The target is a DUF2383 domain-containing protein from Eubacteriales.

Target sequence: MNNDEIYLSKMLRGENMGINIYEKYIKKLPEGKYKKEVESFKDEHIRHKTRLVNIMQHRDIEASSEVGFQGKMSELMTSIKLIFKNDPKAVLKEVHKGELMAAKYTEKYLSEFSENIQPDIEKILKEDRERINKINKILNTLSD

Starting binder: MSLLEKFRALEREFDRVRGDPELQFDIDIHADQLDELREVLDDADDNKGSPEIRAVARLVANLFFNDISAFIAAYEASQ

Predicted starting complex, target first:
Amino acid sequence: MNNDEIYLSKMLRGENMGINIYEKYIKKLPEGKYKKEVESFKDEHIRHKTRLVNIMQHRDIEASSEVGFQGKMSELMTSIKLIFKNDPKAVLKEVHKGELMAAKYTEKYLSEFSENIQPDIEKILKEDRERINKINKILNTLSD
Amino acid sequence: MSLLEKFRALEREFDRVRGDPELQFDIDIHADQLDELREVLDDADDNKGSPEIRAVARLVANLFFNDISAFIAAYEASQ
């Protein structure tokens, strides 16, 4: 397996896991604008998943809808953490933390991709950073 | 061995294997899982949930210990 296959597969598993985790965040939020914002963020990850699948299919790399054992453990940990989070700000702090973690991995491994794939990954990373900035602004508005 | 002693032993073992470039992505993910596990245990110890919820959180922490321990064991066997 070459580096593109390895890291594209890891990113796709991350998007599958992230989408599942977003459903948990949304379930904890009351109806209103913040729930709609988080739903929009989930939709961005669905579009990133579609982008990754298309890239992988053009290269004959198997694109799976699985999250793997690591992803399932992360989903379970998130479920436990959310038991203790009952207000929108606490839930949005978890959203922010998860997004920072995902962007950290994408940024760290960007240079490992072939040069012809890097622009696609950079676009995903740019959109991730823009979303992180939006979440940070929402958190500042929901001051203690 | 107490849950805290297991956690500290796991942290030491994980620090020992950190920096292996061929496994760097998997190592980084497990390092983040250890940090998240600490947060979950701190939340449970802060008495934020019922005794039943805290017991579930500690059970889940044991599953993470087993998973991360298995990762370390597999890495060591591949050396």

All structures and effects on binding described here are computed predictions, not measurements.

## Mutant 1: E36Y, D43M, V60W

Together, E36Y, D43M and V60W are predicted to be damaging. In the parent, here the starting binder, Glu36 lies against the target's Met77 and forms a salt bridge with its Lys81. Binder Asp43 rests on target Phe84, and binder Val60 on target Leu76 and Ile80. The mutant cannot be placed reliably on the target. Its larger side chains may crowd the interface, but no single replacement can be blamed.

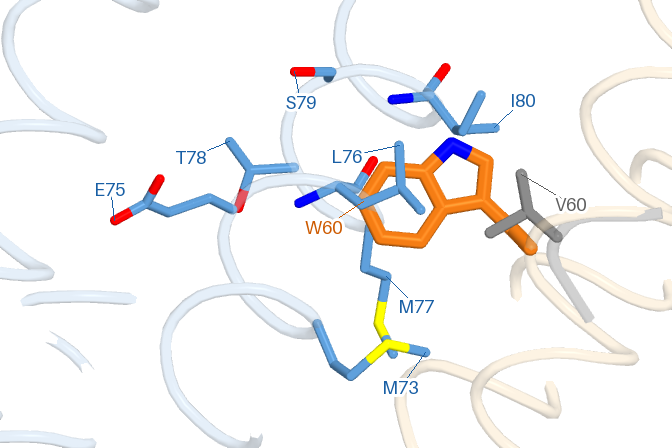
V60W, laid onto the parent's pose near target Met73, Leu76, Met77 and Ile80, with the old side chain gray, the new one orange and target residues blue. Dashes in these pictures mark polar contacts in a single prediction; only those that persist from model to model count as bonds in the text.

## Mutant 2: D32M, E39D, L63P

With D32M, E39D and L63P, computed binding goes down. The parent's Asp32 pairs with target Lys104 and hydrogen-bonds to Tyr105, which methionine is ill equipped to do. Binder Glu39 pairs with target Lys97, and aspartate has less reach. Binder Leu63 covers target Met73 from the third helix, which proline could distort. Any of these might explain why no dependable complex emerges.

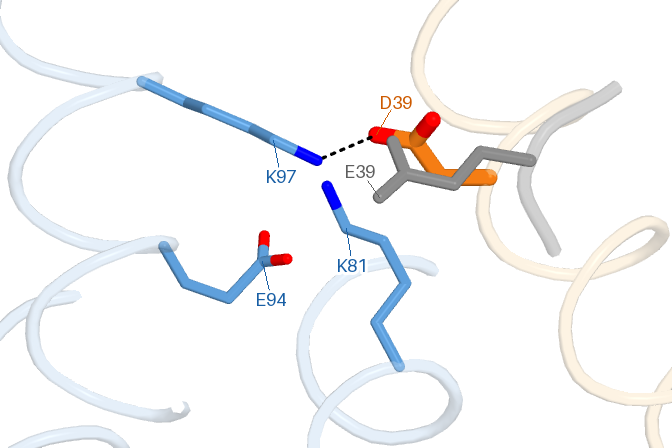
E39D with target Lys81, Glu94 and Lys97.

## Mutant 3: F25W, D43E, F64L

The combination of F25W, D43E and F64L scores below the parent. Binder Phe25 sits in a loop against target Tyr7, Lys10 and Tyr109, Asp43 meets target Phe84, and Phe64 covers target Met73 and Met77. Each replacement keeps the broad chemistry but changes the size, and the binding mode becomes uncertain. Their effects cannot be separated.

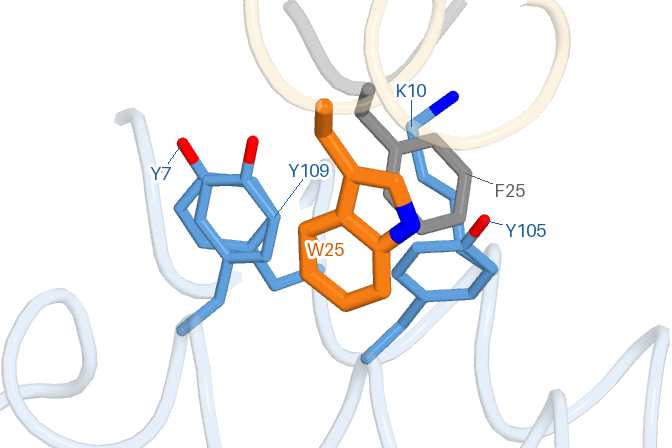
F25W with target Tyr7, Lys10, Tyr105 and Tyr109.

## Mutant 4: V40S

V40S is predicted to be damaging. Valine on the binder's second helix nestles against target Met77 and Lys81, whereas the serine mutant finds no convincing position. Serine is smaller and polar, so it probably covers this largely nonpolar spot poorly.

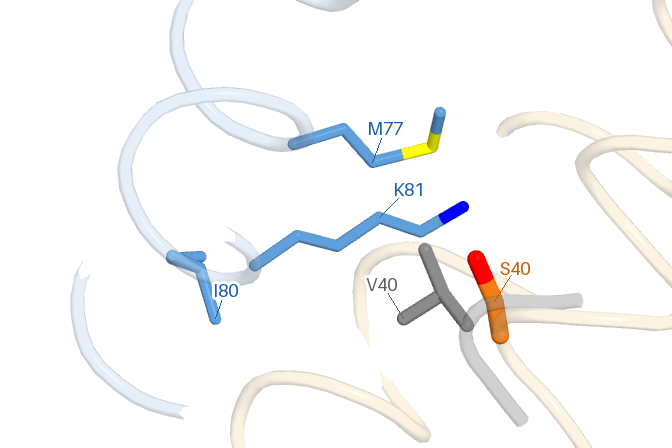
V40S with target Met77, Ile80 and Lys81.

## Mutant 5: E36Q

Computed binding falls with E36Q. Glutamine has nearly the shape of the parent's Glu36, which touches target Met77 and pairs with Lys81, but it has no charge. The mutant's placement is unreliable, suggesting that a negative charge matters near this lysine-rich part of the target.

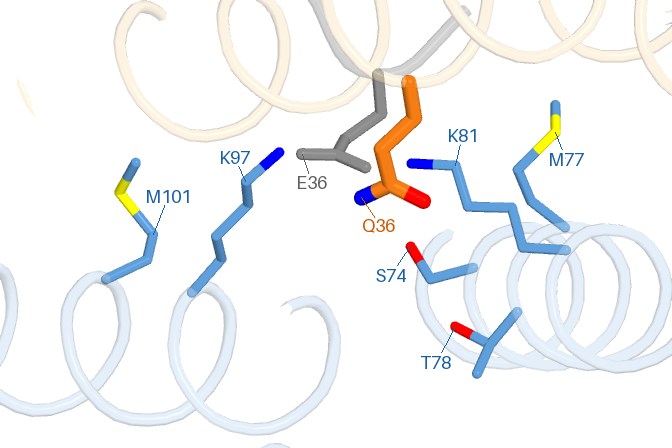
E36Q with target Ser74, Met77, Lys81, Lys97 and Met101.

## Mutant 6: Q33R

Q33R scores below the parent. Binder Gln33, in the second helix, only grazes target Gln70 and Met77, yet arginine leaves the complex poorly defined. Such light contacts explain little, though a long, charged side chain may be hard to fit here.

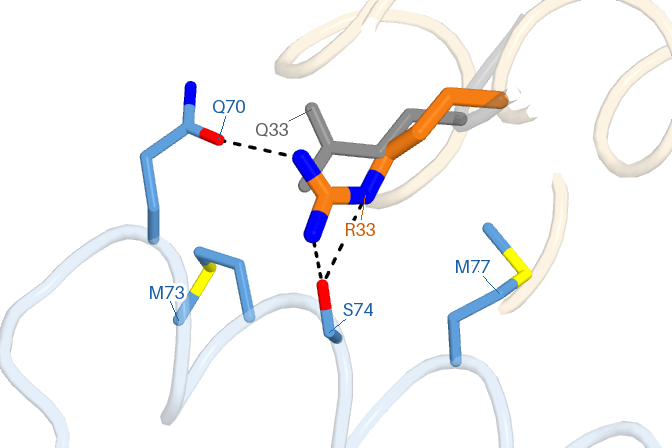
Q33R with target Gln70, Met73, Ser74 and Met77.

## Mutant 7: V60Y

The replacement V60Y lowers computed binding. Valine fits against target Leu76 and Ile80, while tyrosine gives no trustworthy arrangement. An aromatic ring may be too bulky for this space, which would also fit the tryptophan in mutant 1.

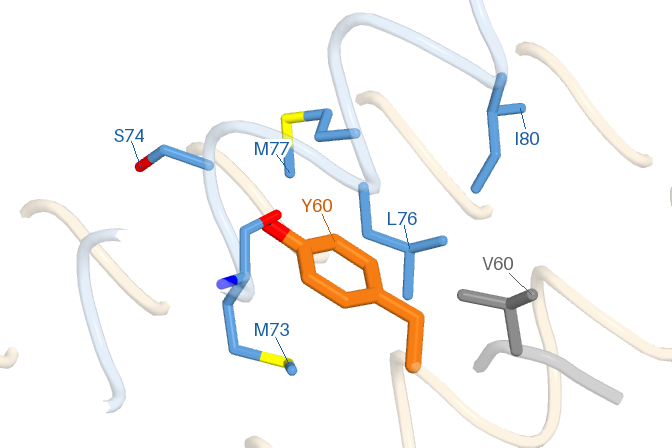
V60Y with target Met73, Leu76, Met77 and Ile80.

## Mutant 8: V60I

V60I is predicted to be advantageous. Isoleucine keeps valine's contacts with target Leu76 and Ile80 and also reaches Met73. One extra carbon seems to fill space without the bulk of a ring. Elsewhere, binder Gln33 gains hydrogen bonds to target Ser74 and the Gln70 backbone, and binder Asp28 settles against target Tyr105, while binder Ile53 loses touch with target Phe84. This mutant becomes the parent.

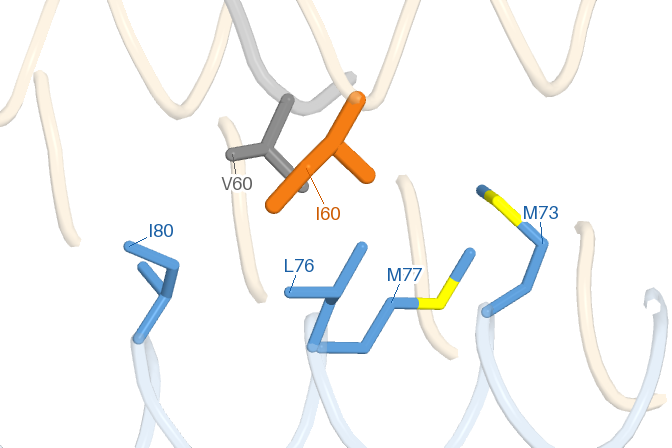
V60I with target Met73, Leu76, Met77 and Ile80.

## Mutant 9: Q33F

With Q33F, computed binding goes down. The parent's Gln33 hydrogen-bonds to target Gln70 and Ser74 and leans on Met77. Phenylalanine lies against Ser74 and Met77 but gives up the hydrogen bonds and the contact with Gln70. Binder Glu39 also loses a salt bridge to target Lys81. The rigid ring may suit this site less well than a more flexible side chain.

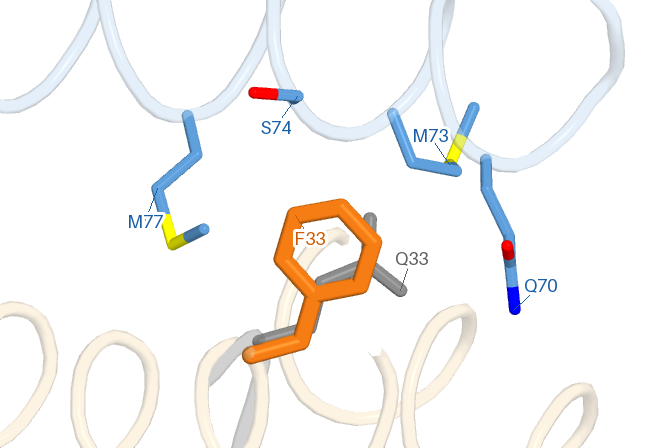
Q33F with target Gln70, Met73, Ser74 and Met77.

## Mutant 10: Q24E

Q24E scores far below the parent. Binder Gln24, in a loop, merely brushes target Lys108 and Tyr109, and the mutant has no well-defined binding mode. The contacts do not explain this, since a nearby lysine might be expected to welcome glutamate.

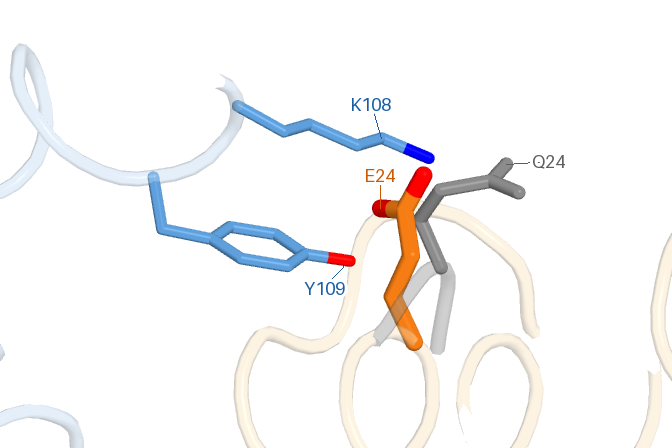
Q24E with target Lys108 and Tyr109.

## Mutant 11: Q33A

Q33A is predicted to be severely damaging. Alanine cannot make the hydrogen bonds of binder Gln33 to target Gln70 and Ser74, and is probably too short to cover Met77. No reliable complex remains. Alongside the arginine and phenylalanine results, this suggests that the site needs filling by a side chain of moderate size.

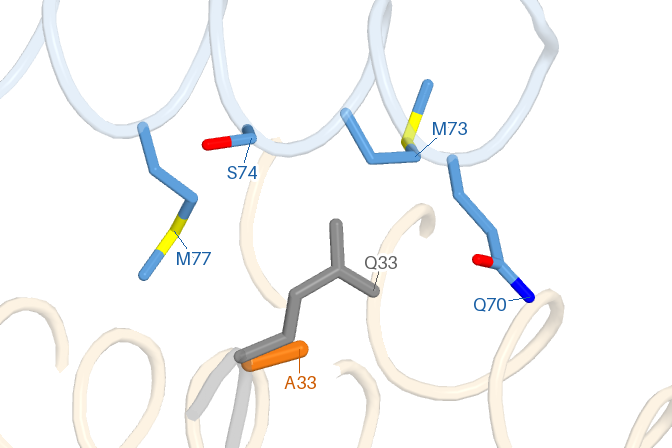
Q33A with target Gln70, Met73, Ser74 and Met77.

## Mutant 12: D67M

Computed binding goes up with D67M. In the binder's third helix, aspartate touches target Phe69 and hydrogen-bonds to Gln70. Methionine drops that bond but contacts both Phe69 and Met73, and a flexible nonpolar chain plausibly suits them better than a charge does.

In the binder's first helix, Lys6 now meets target Leu76, and Leu10 meets target Phe69 and Lys72. Meanwhile, binder Phe25 leaves target Tyr105 and Tyr109, and binder Asp28 loses its backbone hydrogen bond to Tyr105. The new parent carries V60I and D67M.

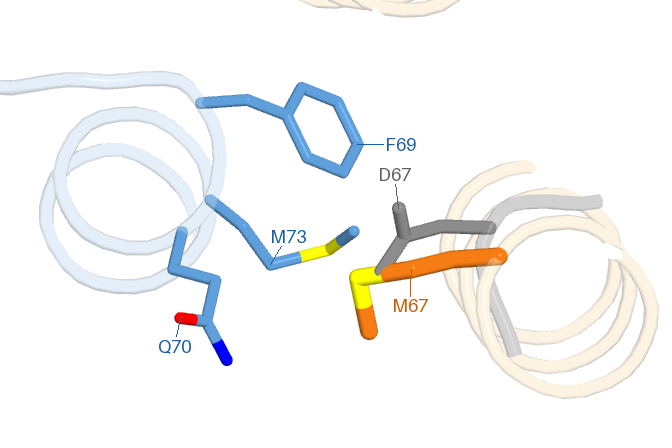
D67M with target Phe69, Gln70 and Met73.

## Mutant 13: L3I, L37F, A44D

Combining L3I, L37F and A44D sharply lowers computed binding. The parent's Leu3 touches target Ile80, its Leu37 touches target Met77, and its Ala44 just reaches target Phe84. Altered branching, added bulk or a charge beside a ring could each disturb this nonpolar surface. The mutant cannot be positioned with confidence, and the cause stays unresolved.

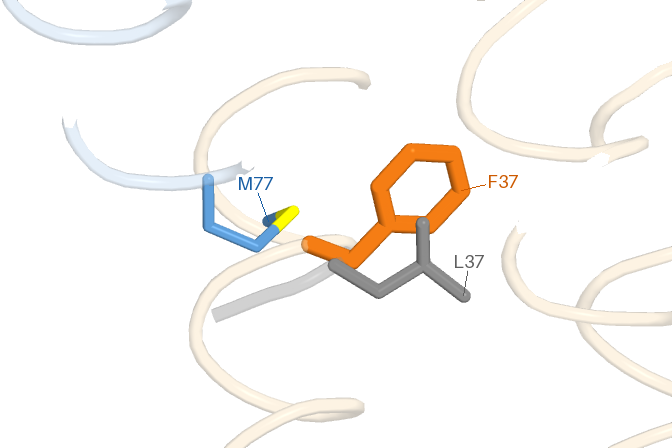
L37F with target Met77.

## Mutant 14: E36Q

On the current parent, E36Q is predicted to be strongly damaging, and again the placement is uncertain. Binder Glu36 now lies against target Met77 and Met101 with no salt bridge, so losing that bond cannot be the whole explanation. Longer-range attraction to the target's lysines may contribute, but the direct contacts do not settle it.

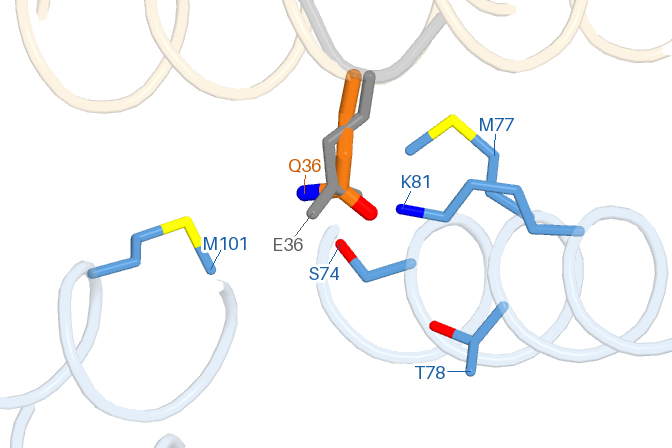
E36Q with target Ser74, Met77, Lys81 and Met101.

## Mutant 15: I29V, E36L, E39D

The mutant carrying I29V, E36L and E39D scores far below the parent. Binder Ile29 contacts target Gln70 and Tyr105, and valine offers less surface. Binder Glu39 pairs with target Lys81 and Lys97, which aspartate may struggle to reach. Leucine at 36 might suit target Met77 and Met101, but removes the charge, as glutamine does. With no credible complex to inspect, these remain possibilities.

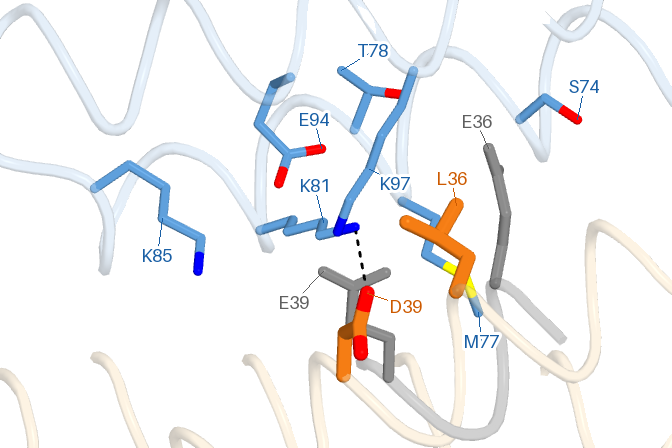
E39D and E36L with target Met77, Lys81, Glu94 and Lys97.

## Mutant 16: N47M

Computed binding drops steeply with N47M. Binder Asn47 lies in a loop and has no lasting contact with the target, so contacts cannot account for the mutant's uncertain placement. Asparagine often supports turns, and the effect may lie in the binder's own shape.

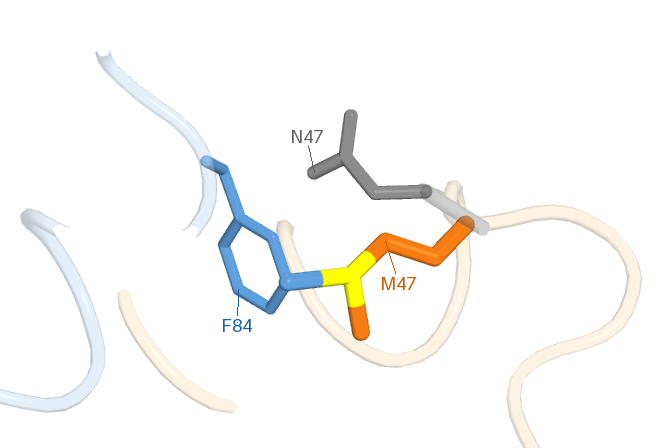
N47M with target Phe84.

## Mutant 17: Q24R, Q33L, A55Q

Together, Q24R, Q33L and A55Q are predicted to be highly advantageous. At binder position 33, leucine gives up glutamine's hydrogen bonds but fits against target Gln70, Ser74 and Met77. This suggests that filling the site with a suitable shape matters more than those bonds.

Binder Arg24 lightly touches target Gln70, where glutamine had no lasting contact, and position 55 stays clear of the target. Binder Asp28 regains its backbone hydrogen bond to target Tyr105, while binder His30 loses contact with target Gln70. Leucine makes the most visible change, but none of the replacements is tested alone, so the credit belongs to the set. All are kept.

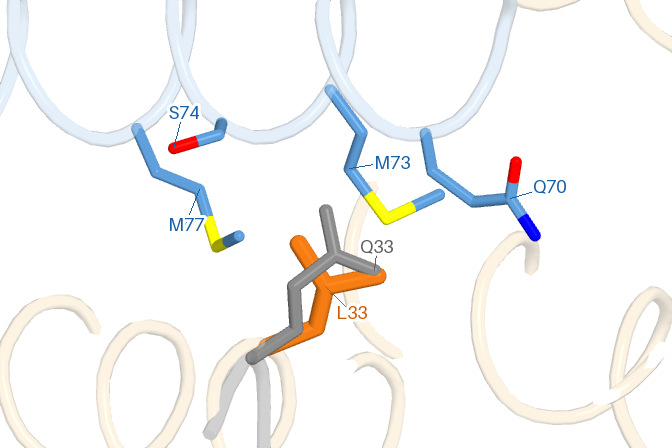
Q33L with target Gln70, Met73, Ser74 and Met77.

## What the predictions favor

The best design is mutant 17, which carries Q24R, Q33L, A55Q, V60I and D67M. Its modelled interface is confident, and it scores far above the starting binder.

Final binder: MSLLEKFRALEREFDRVRGDPELRFDIDIHADLLDELREVLDDADDNKGSPEIRQVARLIANLFFNMISAFIAAYEASQ

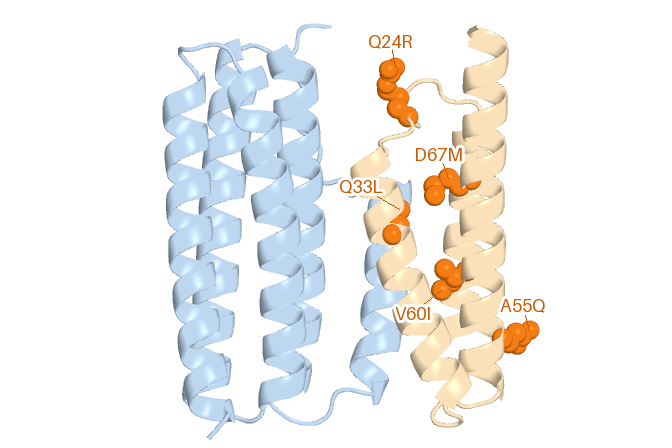
The whole final complex, with the target pale blue, the binder pale orange and side chains that differ from the start as orange spheres.

The predictions favor nonpolar cover along the target's Phe69, Met73, Leu76, Met77, Ile80 and Phe84. Binder Leu10, Phe14, Val17, Leu23, Leu63 and Met67 gather around target Phe69, and binder Phe64 covers Met73. Binder Leu33, Leu37, Val40 and Ile60 surround target Met77, while binder Leu3 meets Ile80 and Ile53 meets Phe84. Single replacements support isoleucine at 60, methionine at 67 and keeping valine at 40. Leucine at 33 is supported only in combination.

Beside this surface, the modelled interface pairs binder acids with target lysines: Glu13 with Lys72, Asp28 with Lys108, Asp32 with Lys104, Glu39 with Lys81 and Lys97, and Asp43 with Lys85. Binder Asp28, Ile29 and Asp32 also hydrogen-bond to target Tyr105. Glutamate is preferred over glutamine at binder position 36, where it finally touches target Met77 and hydrogen-bonds to Ser74.

The predictions disfavor aromatic bulk at binder positions 33 and 60, arginine or alanine at 33, and serine at 40. They also disfavor glutamate at 24 and methionine at 47, so loop positions deserve care even when they make little contact with the target.